Substitutions in a minibinder against a Flavobacteriaceae FMN-binding protein

The target is the pyridoxamine 5'-phosphate oxidase Alr4036 family FMN-binding domain-containing protein from Flavobacteriaceae.

Target sequence: MLNEILETAKQEIKFGYLKKKHPFRYPSLASLGNTYPNQRTVVLRDTTTDFELLFFTDKRSDKIEDFSKNPMASVLFYHPKKLLQIKVMGKIKIVTSGKVYEDYWSKIQRESKKDFITENPPGTEIANPDEVEYKNNEHHFCLLKLVPTEIEYLQLKRPNHIRAIFKEENNWEGKFLNP

Starting binder sequence: MSEELLRRIRRIAERTLEENRGSPKEEMVRRFAAELVRQGLLNEQNARITLRFLEELAEDEDVTQEELIAMALDLLIAAVASQRAEEARERARR

Structure prediction before any mutation:
């Protein structure tokens, strides 16, 4: 039963990039900030055969500074219709070069590439949205790879909710938890 | 998982697509999973879990056979890898 839960969790997460309109496409990614925990919505783009989670970002963003100081991260997925929450914790690898990096960049649609060619970093104050400037001769694309160390599964259902935890330190052997 | 095993699963995917051109998409993915079970690469329980997801993907009329077999490859490779990890854990406990 526990191994079945882990496999189901992994397959459901893959729906975030395989299935249109699946709510796991837009999880929350948390990082360790200087003053506050930081979090933002990200887009789940892909997973590797080792179940590493892949996200795209701008290398100048605040999350990159956070992860450069402390790579520990948490990603929270929620399916409101299934009442299913999955949390994936692990370490971020920041990837800015190499064949895999270039392959992902080359596949991004032209309009979406505009997100990574703004003159100023994300978070820079501007007077209004029409003031966004683009500089086509350089890009700041960054590939984030989350290497999981822990997965927590919470399914709200009757007669009993199911909460389970799976940790790399226990060779991914699962345990049930009190909901 | 070894590169040899990955190439083997990819060849099964290619053959499944070839043999099932024009067939219903859900039948194609059922046959892919069944072949992995027949070859001992995937047990029936993990195949059933994965097939629930694959049949849901097949319901999207905009997904072509070629797209679906690629999605199935992604999900079934993951299922095979998970099963091998589970089996290794069980051997270690004995």
């Amino acid at each position: 039963m526990l191994n079945e839960i882990l496999e189901t969790a992994k397959q459901e997460i893959k729906f975030g990039y395989l299935k249109k309109k699946h709510p796991f496409r837009y999880p929350s990614l948390a990082s360790l900030g200087n003053t506050y925990p930081n979090q933002r919505t990200v887009v789940l783009r892909d997973t590797t055969t080792d179940f590493e989670l892949l996200f795209f970002t701008d290398k100048r963003s605040d999350k990159i500074e956070d992860f450069s100081k402390n790579p520990m991260a948490s990603v929270l997925f929620y399916h409101p219709k299934k009442l299913l929450q999955i949390k994936v914790m692990g370490k971020i690898k920041i990837v800015t070069s190499g064949k895999v990096y270039e392959d992902y960049w080359s596949k991004i649609q032209r309009e979406s590439k505009k997100d990574f060619i703004t003159e100023n970093p994300p978070g820079t104050e501007i007077a209004n949205p029409d003031e966004v400037e683009y500089k086509n001769n350089e890009h700041h694309f960054c590939l984030l790879k989350l290497v999981p160390t822990e997965i927590e599964y919470l399914q709200l259902k009757r007669p009993n909710h199911i909460r389970a935890i799976f940790k790399e330190e226990n060779n991914w052997e699962g345990k049930f938890l009190n909901p | 998982m070894s590169e040899e095993l990955l190439r083997r699963i990819r060849r099964i995917a290619e053959r499944t697509l070839e043999e099932n051109r024009g067939s219903p998409k859900e039948e194609m993915v059922r046959r892919f999973a069944a072949e992995l079970v027949r070859q001992g690469l995937l047990n029936e329980q993990n195949a059933r879990i994965t097939l629930r997801f694959l049949e849901e993907l097949a319901e999207d009329e905009d997904v072509t056979q070629e797209e679906l077999i690629a999605m199935a490859l992604d999900l079934l490779i993951a299922a095979v890898a998970s099963q091998r990890a589970e089996e290794a854990r069980e051997r270690a406990r004995r």

All structures and outcomes described here are computed predictions, and none has been measured experimentally.

1. The first candidate changes the binder's phenylalanine 53 to methionine, aspartate 60 to leucine and arginine 89 to proline. Phe53 rests against target Thr8, Gln11, Glu12 and Phe15, while Asp60, in a loop, grazes target Lys20. Arg89 hydrogen bonds to target Asn3 and the Asn171 backbone. The set is predicted to diminish binding greatly, and no reliable docking emerges. Proline probably disrupts helix 4, and methionine may poorly replace a flat ring on helix 3.

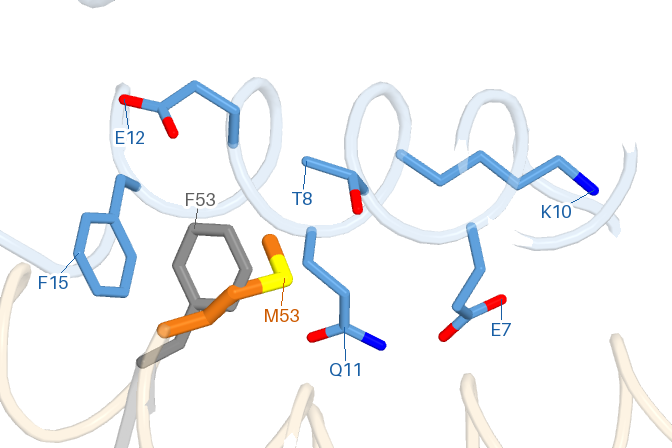
Phenylalanine 53 (gray) to methionine (orange), overlaid on the earlier pose, with target residues including Gln11, Glu12 and Phe15 in blue. Each close-up shows one of several predicted models, with close polar atoms joined by dashes; a bond that most other predictions lack is treated as absent in the text.

2. Next come phenylalanine 53 to serine, glutamate 56 to methionine and serine 82 to lysine. Phe53 and Glu56 both touch target Phe15, Glu56 forms a salt bridge with target Lys19, and Ser82 hydrogen bonds to target Glu7. Predicted binding diminishes sharply against the incumbent, still the starting design. The binder's placement becomes uncertain, plausibly because aromatic packing and polar pairings are removed together.

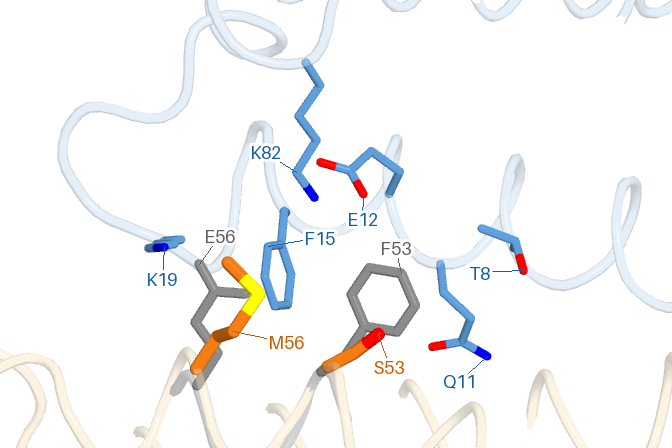
Phenylalanine 53 to serine and glutamate 56 to methionine, overlaid on the earlier pose near target Gln11, Phe15 and Lys19.

3. This candidate takes glutamine 45 to phenylalanine and arginine 93 to aspartate. Gln45, on helix 3, brushes target Glu4, and Arg93, on helix 4, forms a salt bridge with target Glu173. The pair is predicted to diminish binding. Phe45 lies against target Asn3 and Glu4, and binder Arg52 gains a salt bridge to that glutamate, but Asp93 only skims target Asn171. Losing the Glu173 pairing may outweigh those gains.

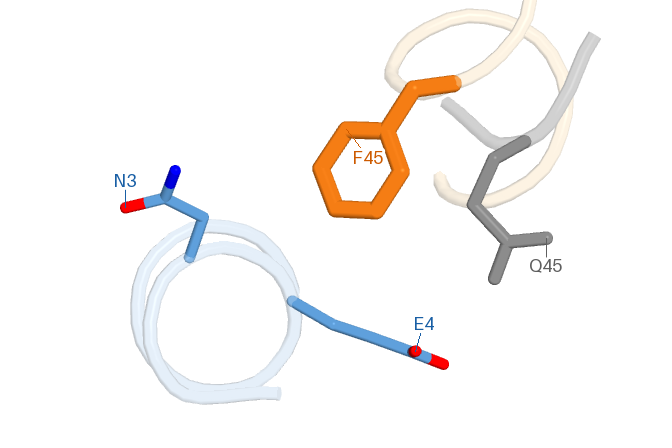
Glutamine 45 to phenylalanine beside target Asn3 and Glu4.

4. Aspartate 60 to leucine now accompanies arginine 89 to glutamate. Asp60 makes only marginal contact, while Arg89 engages target Asn3, Asn171 and Trp172. Binding is expected to diminish greatly, with no dependable model of the complex. Glutamate cannot donate hydrogen bonds as arginine does, which makes position 89 the likelier cause. However, both candidates that replace Arg89 also carry Leu60, so the effects cannot be separated.

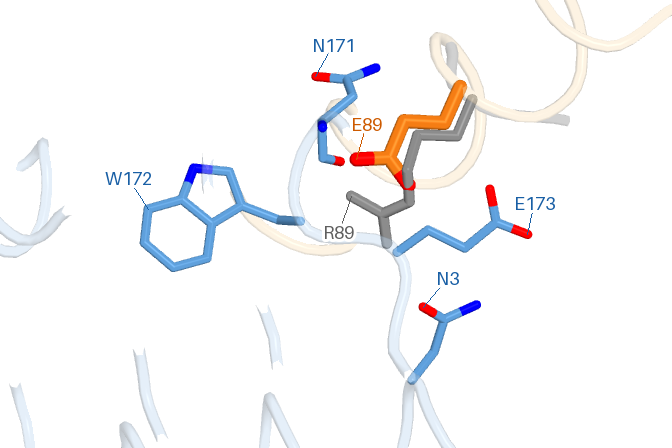
Arginine 89 to glutamate, overlaid on the earlier pose near target Asn3, Asn171, Trp172 and Glu173.

5. Here the substitutions are phenylalanine 53 to tryptophan, alanine 78 to leucine and serine 82 to histidine. Phe53 covers the target helix from Thr8 to Phe15, Ala78 touches target Lys14, and Ser82 bonds to target Glu7. Together they are predicted to diminish binding severely. The new contacts are too uncertain to interpret, but all three side chains grow, so crowding is a reasonable guess.

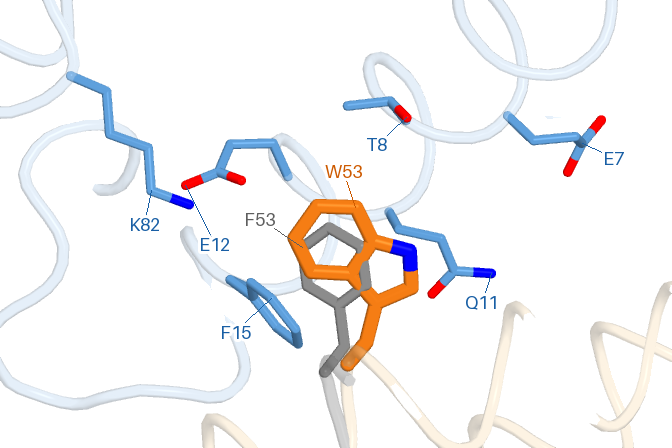
Phenylalanine 53 to tryptophan near target Thr8, Gln11, Glu12 and Phe15.

6. The candidate changes isoleucine 49 to lysine, leucine 75 to tyrosine and arginine 93 to lysine. Ile49, on helix 3, contacts target Glu4 and Glu7. Leu75, on helix 4, nestles among target Gln11, Lys14 and Leu18, and Arg93 pairs with target Glu173. Computed binding is greatly diminished, leaving no trustworthy arrangement. Tyrosine may be too bulky for the leucine site, and lysine may lose isoleucine's packing despite having acidic neighbours.

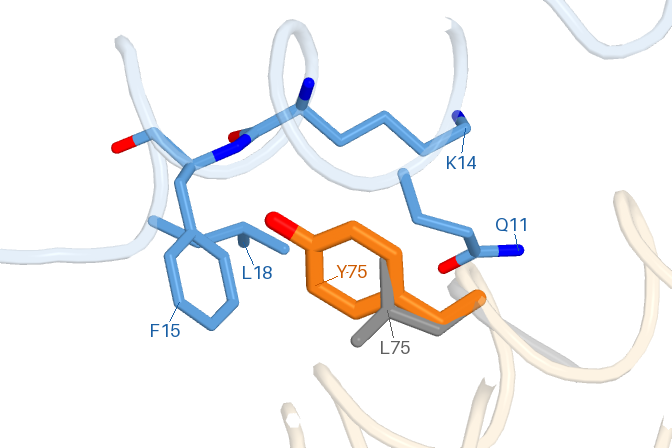
Leucine 75 to tyrosine, overlaid on the earlier pose among target Gln11, Lys14, Phe15 and Leu18.

7. Isoleucine 49 to tyrosine comes with leucine 57 to valine and leucine 75 to glutamate. Ile49 meets target Glu4 and Glu7, Leu57 meets target Phe15 and Lys19, and Leu75 reaches target Leu18. Again the prediction is for greatly diminished binding, without a settled pose. Burying a charge at position 75 is probably costly even near target Lys14, and valine has less reach than leucine.

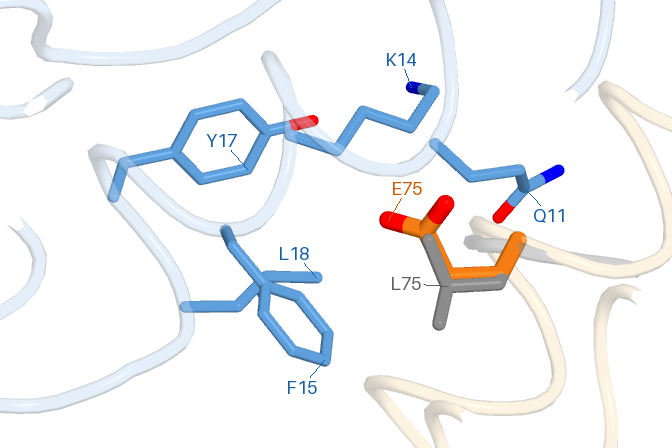
Leucine 75 to glutamate, overlaid on the earlier pose near target Lys14, Phe15 and Leu18.

8. This candidate changes glutamate 61 to proline and glutamate 86 to arginine. Glu61 sits in a loop without lasting target contact, and Glu86, on helix 4, hydrogen bonds to target Asn3. The pair is predicted to boost binding, making this the incumbent. Pro61 stays off the interface and Arg86 simply leans on Asn3, so contacts do not explain the gain. Proline might stiffen the loop, or arginine might better suit the target's acidic N-terminal stretch.

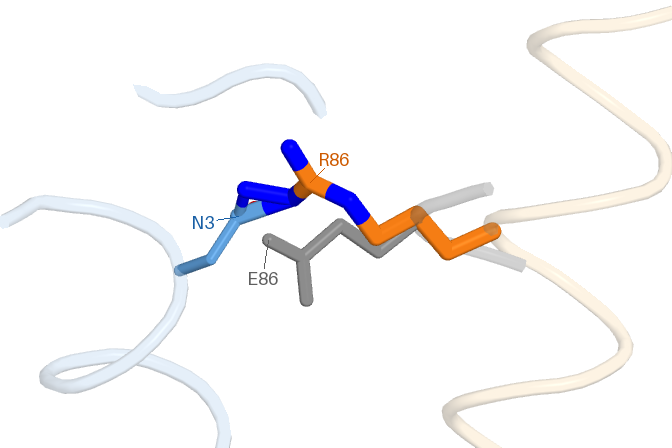
Glutamate 86 to arginine beside target Asn3.

9. Three helix 4 substitutions follow: leucine 75 to phenylalanine, arginine 86 to lysine and arginine 93 to alanine. Leu75 contacts target Gln11, Lys14 and Leu18, while the arginines meet target Asn3 and Glu173, respectively. Modelled binding diminishes greatly. Phe75 adds contact with target Phe15 and Lys86 still touches Asn3, but the Glu173 salt bridge disappears and binder Asp74 loses its hydrogen bond to target Tyr17. These polar losses may matter more than the added packing.

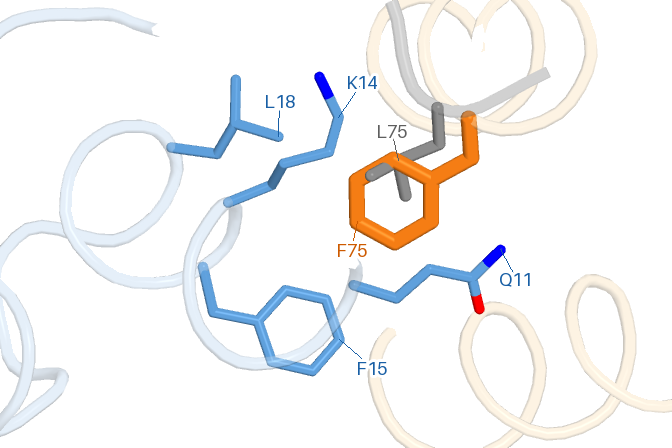
Leucine 75 to phenylalanine among target Gln11, Lys14, Phe15 and Leu18.

10. Leucine 57 to valine and leucine 75 to glutamate return, alongside serine 82 to glutamine. The leucines cover the target's Phe15 and Leu18 patch, and Ser82 bonds to target Glu7. The combination is predicted to diminish binding by a wide margin, and the docking is unreliable. As in candidate 7, the likely problem is poorer hydrophobic coverage of that patch.

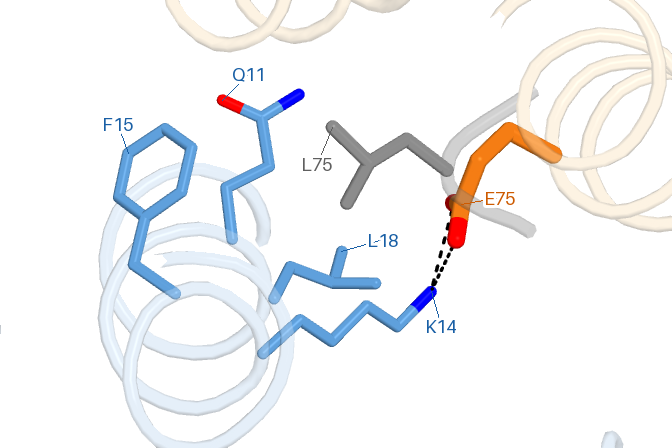
Leucine 75 to glutamate with target Gln11, Lys14, Phe15 and Leu18.

11. Next are isoleucine 49 to arginine, phenylalanine 53 to valine and alanine 78 to phenylalanine. Ile49 and Phe53 lie along the target helix from Glu4 to Phe15, and Ala78 touches target Lys14. Binding is predicted to diminish. Phe78 spreads across target Lys10, Lys14, Thr49 and Phe51, but Arg49 hardly reaches target Glu7 and Val53 retains only target Phe15. There seems to be room at position 78, though filling it apparently cannot offset the losses on helix 3.

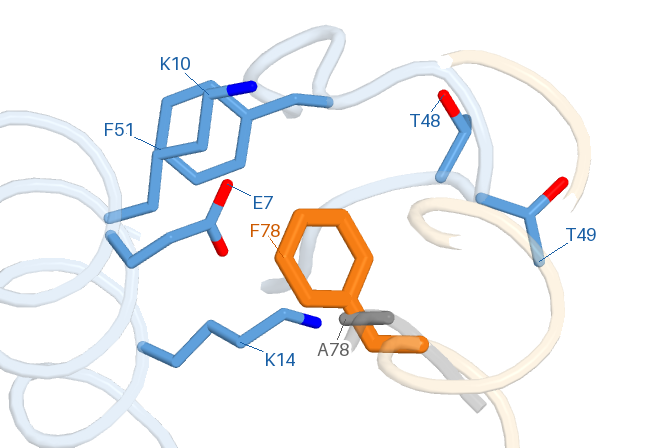
Alanine 78 to phenylalanine near target Lys10, Lys14, Thr49 and Phe51.

12. This candidate takes aspartate 74 to glutamate and alanine 79 to glycine, both on helix 4. Asp74 forms a salt bridge with target Lys14 and a hydrogen bond with target Tyr17, while Ala79 grazes target Glu7 and Gln11. The pair is expected to boost binding, and both substitutions carry forward. Glu74 keeps both polar links and reaches target Leu18, though it remains near the like-charged target Asp46. Gly79 still makes little contact, and binder Asn46 and Ile49 pick up target Glu7 and Thr8, respectively. The longer acid, a small shift allowed by glycine, or both could be responsible.

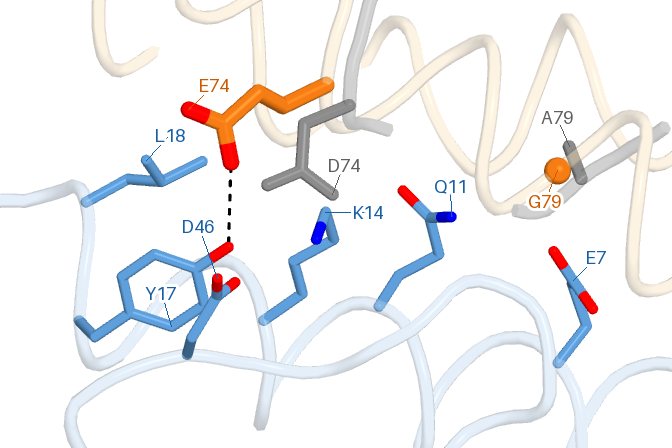
Aspartate 74 to glutamate and alanine 79 to glycine, with target Glu7, Gln11, Lys14, Tyr17, Leu18 and Asp46.

13. Leucine 51 to methionine, on helix 3, is paired with glutamine 65 to proline, on helix 4. Neither original residue consistently touches the target. Predicted binding is essentially unchanged, so the incumbent stays. Both replacements also remain off the interface, which probably explains their small effect. Binder Arg52 gains a hydrogen bond to target Thr8, while binder Gln45 loses one to target Asn3.

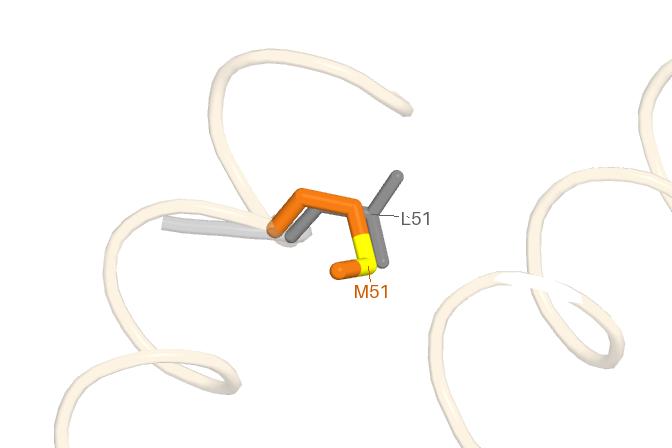
Leucine 51 to methionine, with no target residue close enough to draw.

14. The substitutions here are methionine 71 to alanine, leucine 73 to alanine and leucine 75 to methionine, all on helix 4. Met71 touches target Leu18, Leu73 has no regular target partner, and Leu75 now contacts target Lys14, Phe15 and Leu18. The trio is predicted to boost binding and joins the incumbent. Met75 keeps those contacts and the backbone hydrogen bond to target Gln11, and regains packing against that glutamine. Ala71 scarcely reaches Leu18, and Ala73 stays clear of the target. Flexible methionine may fit this site better, although no candidate isolates it.

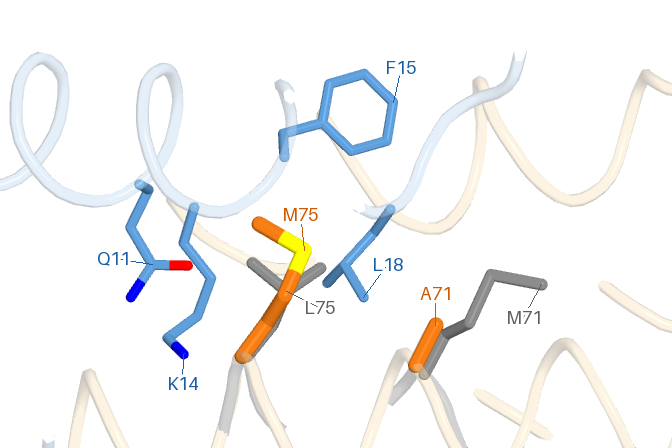
Leucine 75 to methionine and methionine 71 to alanine, near target Gln11, Lys14, Phe15 and Leu18.

15. This candidate changes phenylalanine 53 to threonine and alanine 71 to methionine. Phe53 lies against target Gln11, Glu12 and Phe15, and Ala71 brushes target Leu18. Binding is computed to diminish greatly, with no convincing bound arrangement. Because earlier incumbents tolerate Met71, losing the ring is the more probable cause.

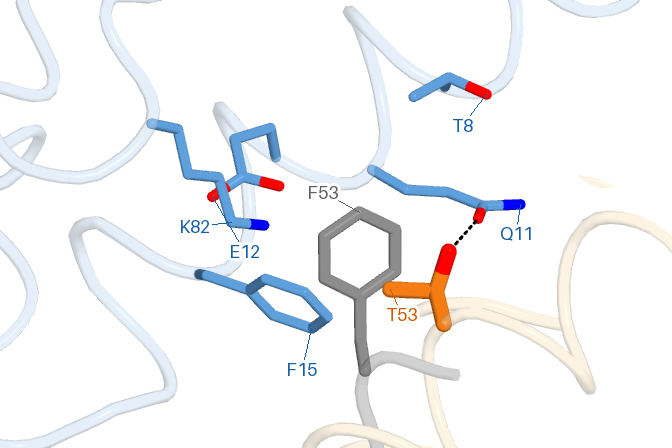
Phenylalanine 53 to threonine near target Gln11, Glu12 and Phe15.

The best design is candidate 14, which is predicted to boost binding greatly over the start and has a confidently modelled interface. It carries Pro61, Ala71, Ala73, Glu74, Met75, Gly79 and Arg86.

Final binder sequence: MSEELLRRIRRIAERTLEENRGSPKEEMVRRFAAELVRQGLLNEQNARITLRFLEELAEDPDVTQEELIAAAAEMLIAGVASQRAREARERARR

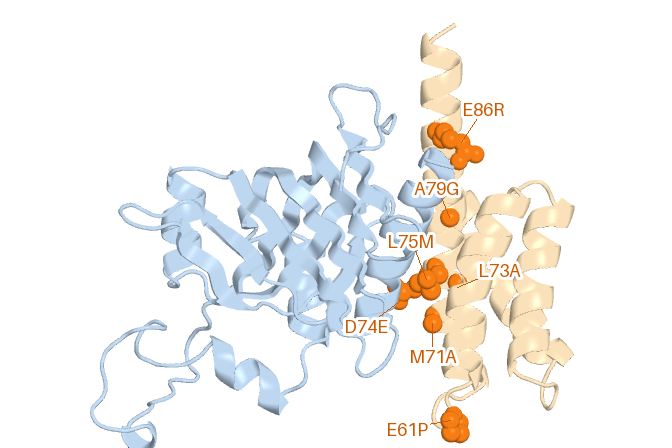
The final complex, with the target pale blue, the binder pale orange and side chains that differ from the start as orange spheres.

The predictions favor a hydrophobic binder face laid along the target helix from Glu4 to Leu18. On binder helix 3, that means Ile49, Leu57 and especially Phe53. Every candidate replacing that phenylalanine fares worse, although each carries other substitutions too. On helix 4, position 75 suits leucine or methionine, while candidates with an aromatic or acidic residue there all do poorly.

Around this core, the predictions favor matched polar partners: binder Glu56 for target Lys19, an acid at binder position 74 for target Lys14 and Tyr17, and the small hydroxyl of binder Ser82 for target Glu7. Binder arginines at 86, 89 and 93 suit target Asn3 and the loop from Asn171 to Glu173. The changes to avoid, on this computed evidence, are shrinking or charging the core, putting proline or an acid at position 89, and trading the Arg93 salt bridge for extra packing elsewhere.